Nanobody mutations against a HEPN domain-containing protein

Target, a HEPN domain-containing protein from Candidatus Nomurabacteria: MSNQELIKFWFNSSKKDWEVVAVLMRSKSYMHALFFSHLSLEKYLKGMIVSNGGESPISHDLLLLAKRAKINLTDEHAKLLYEVNAFNIKARYDDYKNSFYKKATSEFTKKYISKINKFIIWLKKQ

Starting nanobody, numbered sequentially rather than by an antibody scheme: QVQLVESGGGLVQPGRSLRLSCAASGYLFDVLSIAWYRQAPGKQRELVASIDSDDSTDYADSVKGRFTISRDNGKNTVYLQMNSLKPEDTAVYYCNVGLPDYWGQGTQVTVSS

The two are predicted to dock like this:
């Protein structure tokens, strides 16, 4: 796969996961919408790493990925990525899933979707 | 799927004003951050202004004090009020959401004496 094809792969995969977020929000599946919002952002950051000539690590850690993409995060954005990291873990494990399901209200979920969108706008400015 | 349609561009003299509209369709408009970008011929696309779901705004230094971004969730529309236009504002203006990364078709703004 050429470097340009790999870049397109990551950004297109990110877009597809975000389209799933919209479907899950429409069906009120908020916990899973948060999980896919993490996946979408993960893939977006991997696309940025490859665009910079780097190799995408095998990682779900958004903070590691942002560092590898050479992004200078504000404290606010670092806190956001730390919190969003937890959505991948909490959605996958039974011990956390029930409490996370209750926490993932419509309002909670819309808040993080909005913050992730704002973060992506900020990334495009860099 | 989100679709974005820009309108309101045109040919104007320096110092005049235009108001651009970005009509959005699709789900989640009320939680999306929406931005205006512009691209002049032979230049890279640059961010002009953004507005998030709580109406917090941000502007490029080159347009601060002259441009105002706003949103009307009732009409699923984001506006860019462009005052005191200069020839260097000439570009195709696009609106965009961060994720998914959808772009509208753009609207041409030409500022010429």
């Amino acid at each position: 796969m050429s470097n340009q094809e790999l870049i397109k792969f990551w950004f297109n995969s990110s877009k597809k996961d975000w389209e799933v977020v919209a479907v899950l929000m429409r069906s009120k599946s908020y916990m899973h919408a948060l999980f896919f919002s993490h996946l979408s952002l993960e893939k977006y950051l991997k696309g940025m790493i490859v665009s910079n000539g780097g190799e995408s690590p095998i990682s779900h850690d958004l903070l590691l990925l942002a560092k590898r993409a050479k992004i200078n995060l504000t404290d606010e954005h670092a806190k956001l990525l730390y919190e969003v990291n937890a959505f991948n873990i909490k959605a996958r494990y039974d011990d956390y899933k029930n409490s996370f399901y209750k926490k993932a209200t419509s309002e909670f979920t819309k808040k993080y979707i909005s913050k992730i969108n704002k973060f992506i706008i900020w990334l495009k400015k860099q | 799927q989100v679709q974005l349609v820009e309108s309101g561009g045109g040919l104007v003299q320096p110092g005049r004003s235009l108001r651009l509209s970005c009509a959005a369709s699709g789900y989640l408009f009320d939680v999306l951050s929406i931005a205006w970008y512009r691209q002049a011929p032979g230049k890279q696309r640059e961010l002009v202004a953004s507005i998030d779901s709580d109406d917090s705004t941000d502007y490029a230094d080159s347009v601060k004090g002259r441009f105002t971004i706003s949103r009307d969730n009732g009409k699923n529309t984001v506006y860019l009020q462009m005052n005191s236009l200069k020839p260097e504002d000439t570009a195709v203006y696009y609106c965009n959401v961060g994720l998914p990364d959808y772009w509208g078709q753009g609207t041409q703004v030409t500022v010429s004496s």

All structures and effects described here are model predictions, untested by experiment.

1. With the starting nanobody as the template, what does A35->K/L99->T/Y102->R do? Prediction: A loss, so the template stays. In the template, A35 touches target I121, L99 lies against target W18, Y44 and I120, and Y102 meets target K15 and E19. The mutant cannot be placed reliably. Weaker hydrophobic packing and added positive charge near a lysine-rich surface are both plausible causes.

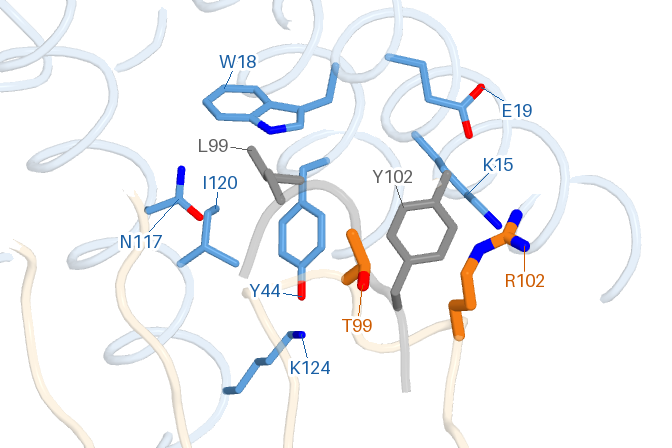
L99->T/Y102->R is laid onto the template's pose near target K15, W18, E19, Y44 and I120, with old side chains gray, new ones orange and target residues blue. The close-ups each come from a single predicted structure, whose polar contacts are dashed; some don't hold up in repeat predictions, and the text doesn't count them.

2. How does L32->T/S33->A/Y102->I fare? Prediction: A large gain, and this mutant becomes the template. In CDR1, L32 only grazes target N117, whereas T32 rests against it and makes a backbone hydrogen bond to target S114. A33 keeps the serine's packing on target N117 and K118 and adds a backbone bond to N117. I102 gives up the tyrosine's contacts, while binder V31 bonds to target W18 and replaces binder L28 against target A22 and M25. Smaller side chains may let CDR1 settle onto the helices, though no single mutation can be credited.

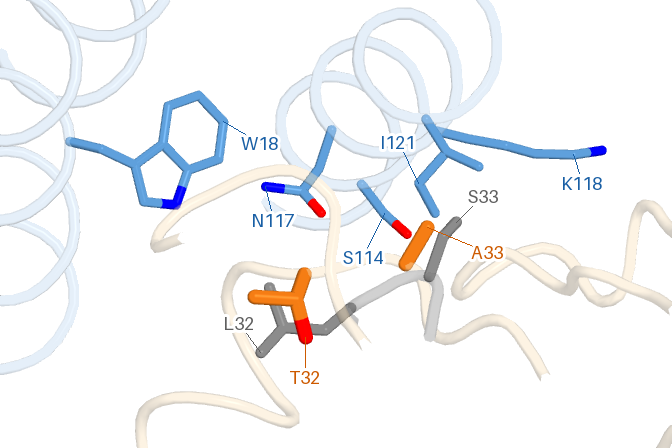
L32->T and S33->A are shown with target W18, S114, N117 and K118.

3. What follows from T32->F/S53->G/I102->Y? Prediction: The loss is large. F32 contacts target W18, I113 and N117 but lacks the threonine's backbone bond to target S114. In CDR2, G53 keeps a backbone bond to target S114 but forfeits the serine's hydroxyl bonds to that residue and the target K110 backbone. Y102 regains target K15 and E19, which apparently cannot make up for the missing hydrogen bonds.

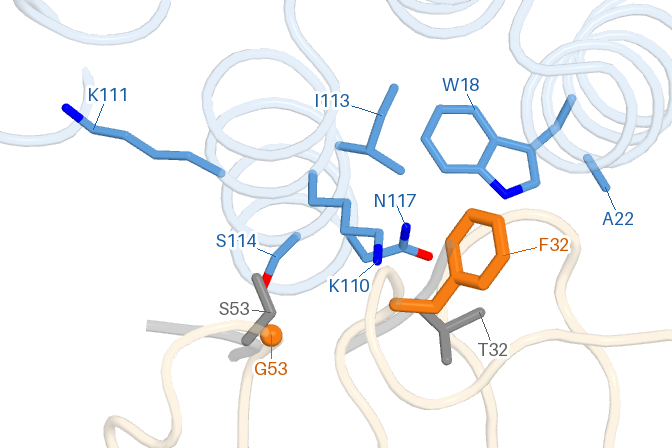
T32->F and S53->G appear beside target W18, K110, I113, S114 and N117.

4. What is the effect of T57->V/D58->E/G98->F? Prediction: A large loss, with no dependable model of the complex. In the template, T57 scarcely reaches target K118, D58 forms a salt bridge with it, and the G98 backbone in CDR3 bonds to target N117 and K124. A phenyl ring could obstruct that close approach, but the three effects cannot be separated.

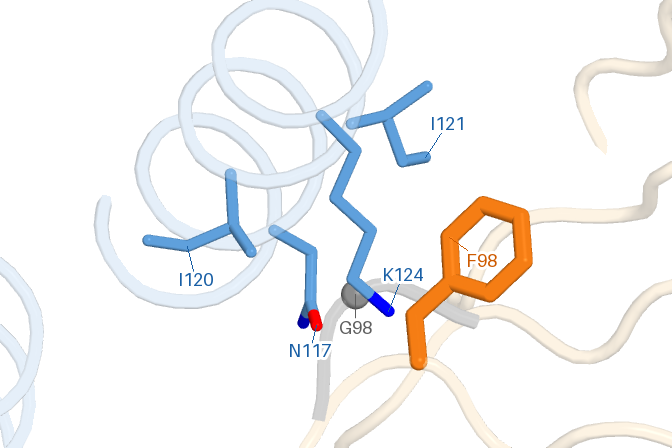
G98->F is shown with target N117, I120, I121 and K124.

5. How does V31->W/V97->E/G98->S compare with the template? Prediction: It brings a loss, and the nanobody shifts. W31 reaches target K110 and S114 but gives up the valine's contacts with target W18 and A22. Binder positions 97 and 98 both lose their backbone bonds to target K124, although S98 bonds to target N117. The larger side chains may displace loops that already fit closely.

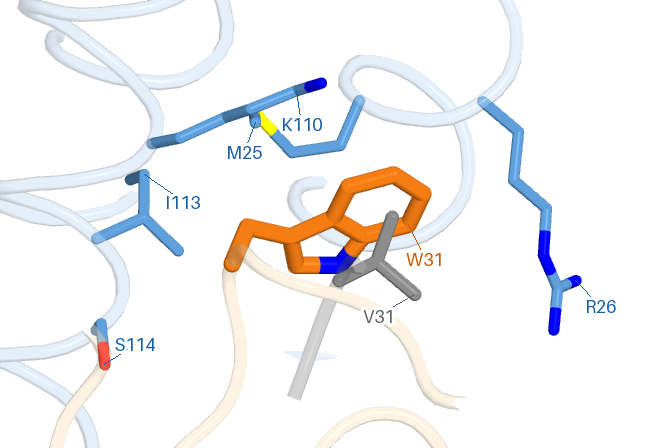
V31->W is shown near target M25, K110, I113 and S114, with the template laid onto the mutant's pose.

6. What happens with D52->K/L99->T/P100->W? Prediction: A large loss results, and the mutant's position is uncertain. The template's D52 pairs with target K115, so a lysine there could turn attraction into repulsion. Threonine offers target W18 and I120 less hydrophobic surface than L99 does, and tryptophan is much bulkier than P100, which touches target K15. Any of these could contribute.

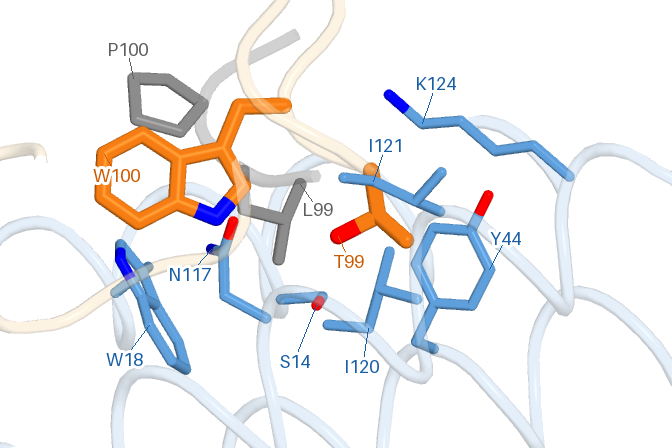
L99->T/P100->W is laid onto the template's pose beside target S14, W18, Y44 and I120.

7. What does I102->Y do alone? Prediction: Essentially no change, so the template keeps isoleucine. I102 has no lasting contact with the target, while Y102 lies against target K15 and hydrogen-bonds to target E19. These added contacts at the end of CDR3 bring no evident benefit.

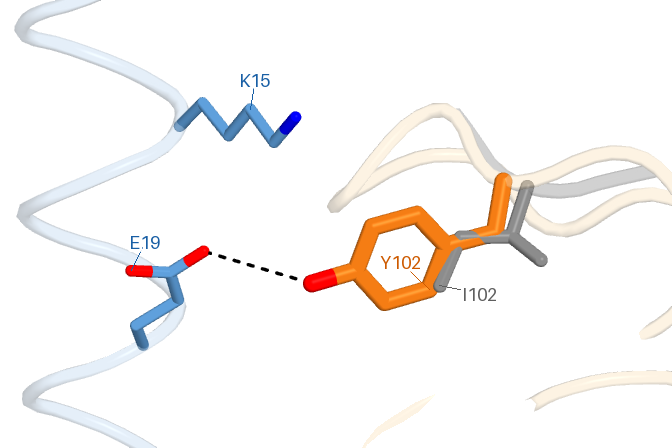
I102->Y is shown with target K15 and E19.

8. How does Y27->H/D52->N/N96->R turn out? Prediction: A loss, accompanied by a shifted pose. H27 bonds to target R26 but loses the tyrosine's contact with target A22. N52 hydrogen-bonds to target S114 and N117 but lacks the salt bridge to target K115. Where N96 bonds to target K124, R96 puts a positive charge beside it. Poorer charge matching is a reasonable explanation.

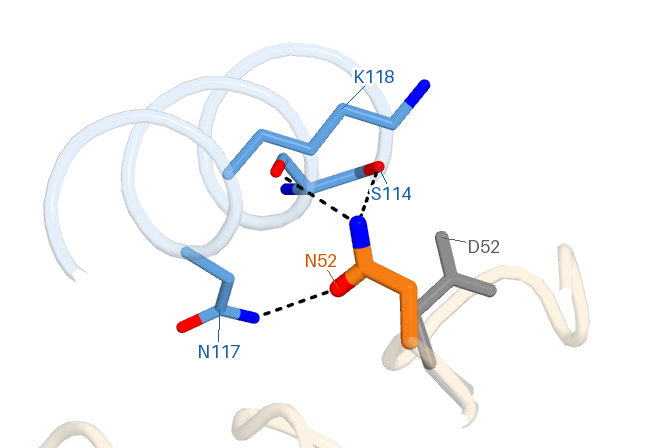
D52->N appears with target S114, N117 and K118, with the template laid onto the mutant's pose.

9. What comes of T32->N/A35->M/D54->E? Prediction: This mutant shows a large loss. N32 trades the threonine's backbone bond to target S114 and packing on target N117 for hydrogen bonds to target W18 and N117. M35 touches target I121, as alanine does. E54 meets target S114 but loses the aspartate's contact with target K111 and salt bridge to target K115. Binder A33 also loses its packing, suggesting that both CDR1 and CDR2 are disturbed.

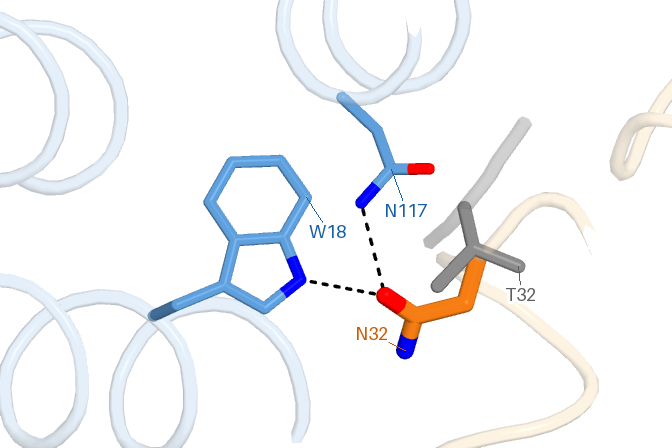
T32->N is shown beside target W18 and N117.

10. What does T57->S/G98->P/L99->S do? Prediction: A large loss, with no reliable placement on the target. The template's T57 makes little contact, but the backbones of G98 and L99 together bond to target W18, N117 and K124. Proline restricts the backbone and removes its amide hydrogen, while serine lacks leucine's hydrophobic bulk. Either could unseat CDR3.

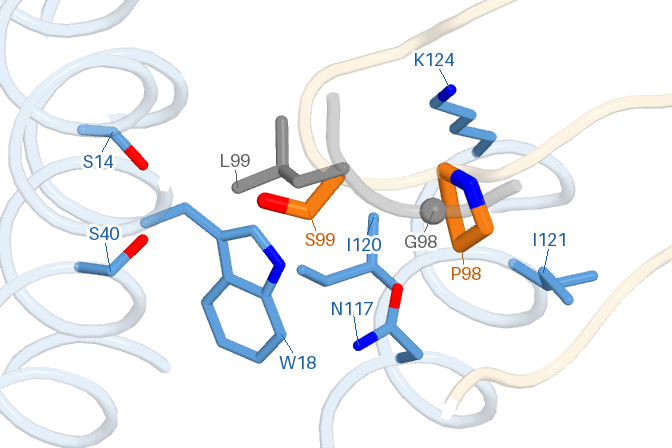
G98->P and L99->S appear among target W18, N117, I120, I121 and K124.

11. How does T32->F fare by itself? Prediction: A loss. F32 only brushes target W18, S114 and N117, without the threonine's backbone bond or close packing. Binder V31 also loses its bond to target W18, and binder S53 its bond to target K110. The ring seems too large to sit here without disturbing its neighbours.

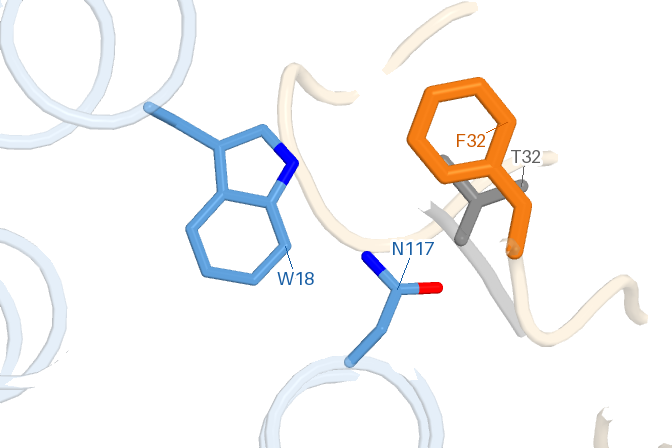
T32->F is shown with target W18 and N117.

12. What is the effect of A33->R? Prediction: There is a large loss, and the pose moves. R33 keeps the backbone bond to target N117, but its packing passes from target N117 and K118 to I121, and its charge approaches target K125. Binder A35 and L47 both lose target I121. Size and positive charge probably both count against arginine.

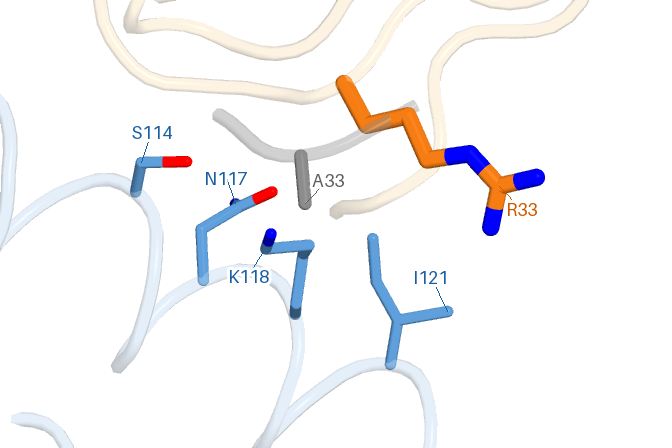
A33->R appears with target S114, N117, K118 and I121.

13. What happens with S53->G alone? Prediction: A large loss. S53 hydrogen-bonds to target S114 and the target K110 backbone, whereas G53 hardly reaches S114. Binder V31 also loses target W18, A22 and M25. The serine hydroxyl appears to help position CDR1 as well as its own loop, and its removal could account for much of the result for mutant 3.

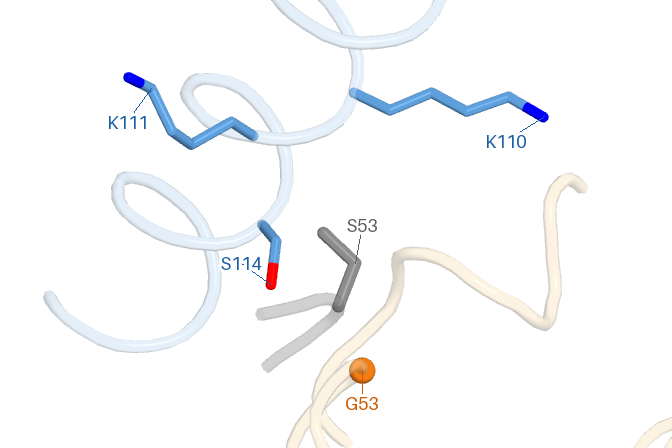
S53->G is shown beside target K110, K111 and S114.

14. How does S56->D compare with the template? Prediction: A gain, and D56 is carried into the new template. This CDR2 position keeps its backbone bond to target K118, while the serine's side-chain hydrogen bond to that lysine becomes a salt bridge. The attraction presumably outweighs repulsion from nearby target E76.

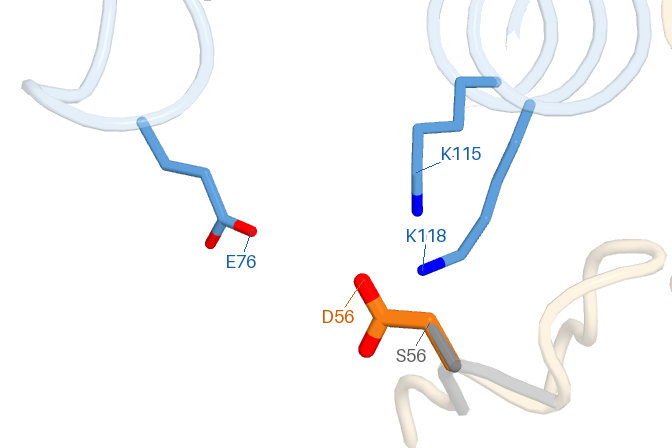
S56->D appears with target E76, K115 and K118.

15. What follows from P100->F? Prediction: The loss is large, and no trustworthy pose emerges. In the template, P100 rests on target K15, next to the closely packed binder L99. Proline may hold CDR3 in shape, or an aromatic ring may not fit; the contacts cannot distinguish these explanations.

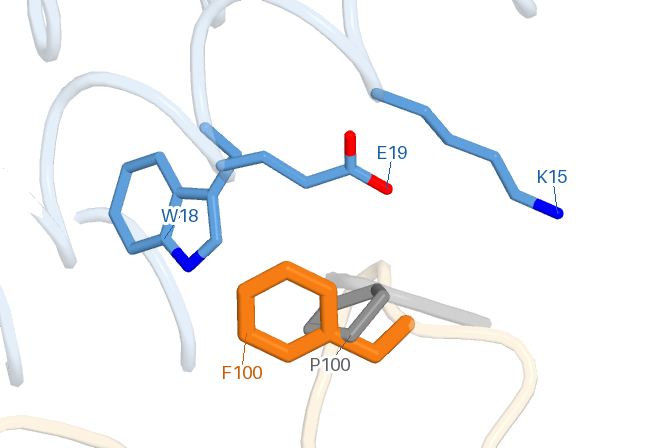
P100->F is shown with target K15, W18 and E19.

16. What does D52->Y do? Prediction: It gives a loss. Y52 lies against target N117 and K118 but cannot replace the aspartate's salt bridge to target K115. Binder T32 also loses target S114 and N117. As with mutants 6 and 8, the result is consistent with a preference for negative charge here.

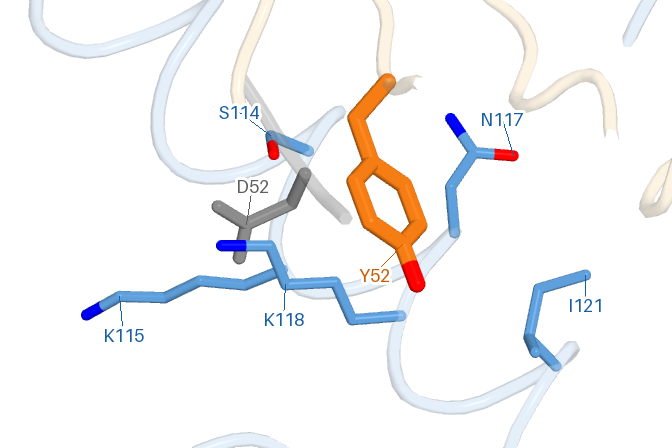
D52->Y appears beside target S114, K115, N117 and K118.

17. How does I102->Y fare in the template carrying D56? Prediction: It is about neutral, so isoleucine stays. This time neither residue holds a stable contact with the target. Elsewhere, binder D30 gains a salt bridge to target K110 and binder L99 reaches target S14, while binder V97 loses its bond to target K124.

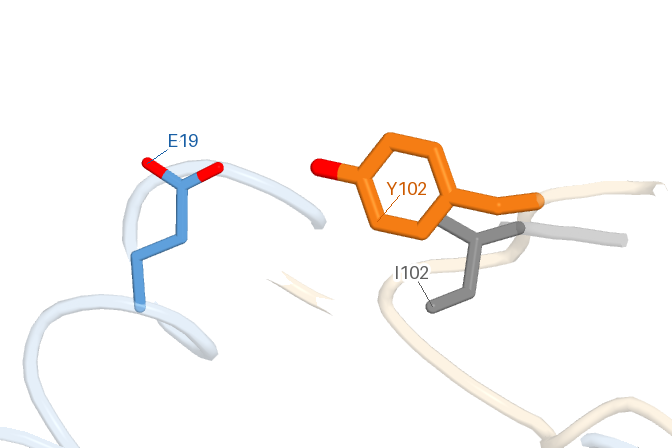
I102->Y is shown with target E19.

The best design overall is mutant 14. It carries L32->T/S33->A/S56->D/Y102->I and shows a large predicted gain over the start, with a confidently modelled interface.

Its sequence: QVQLVESGGGLVQPGRSLRLSCAASGYLFDVTAIAWYRQAPGKQRELVASIDSDDDTDYADSVKGRFTISRDNGKNTVYLQMNSLKPEDTAVYYCNVGLPDIWGQGTQVTVSS

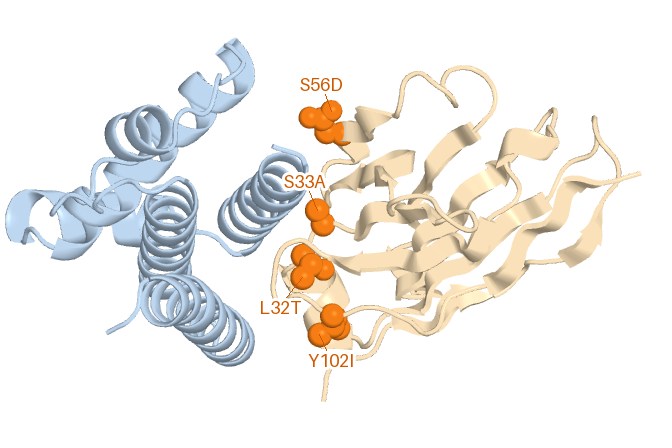
The whole final complex is shown with the target pale blue, the binder pale orange and side chains that differ from the start as orange spheres.

For this target, the predictions favor a binder that lays its loop backbones along the helix bearing target S114, N117 and K124. In CDR1, that means compact side chains: V31 against target A22 and M25, and T32 and A33 against target N117. In CDR2, they favor the S53 hydroxyl for target S114, surrounded by acids, with D52 and D54 facing target K115 and D56 and D58 facing target K118. In CDR3, they favor keeping small G98, hydrophobic L99 against target W18, Y44 and I120, and rigid P100, although the evidence for positions 98 and 99 comes only from combined mutations. Binder D101, never varied, pairs with target K124, and position 102 accepts isoleucine or tyrosine.

The predictions argue against aromatic rings at binder positions 32, 52 and 100, removal of the S53 hydroxyl, and positive charges near the target's lysines.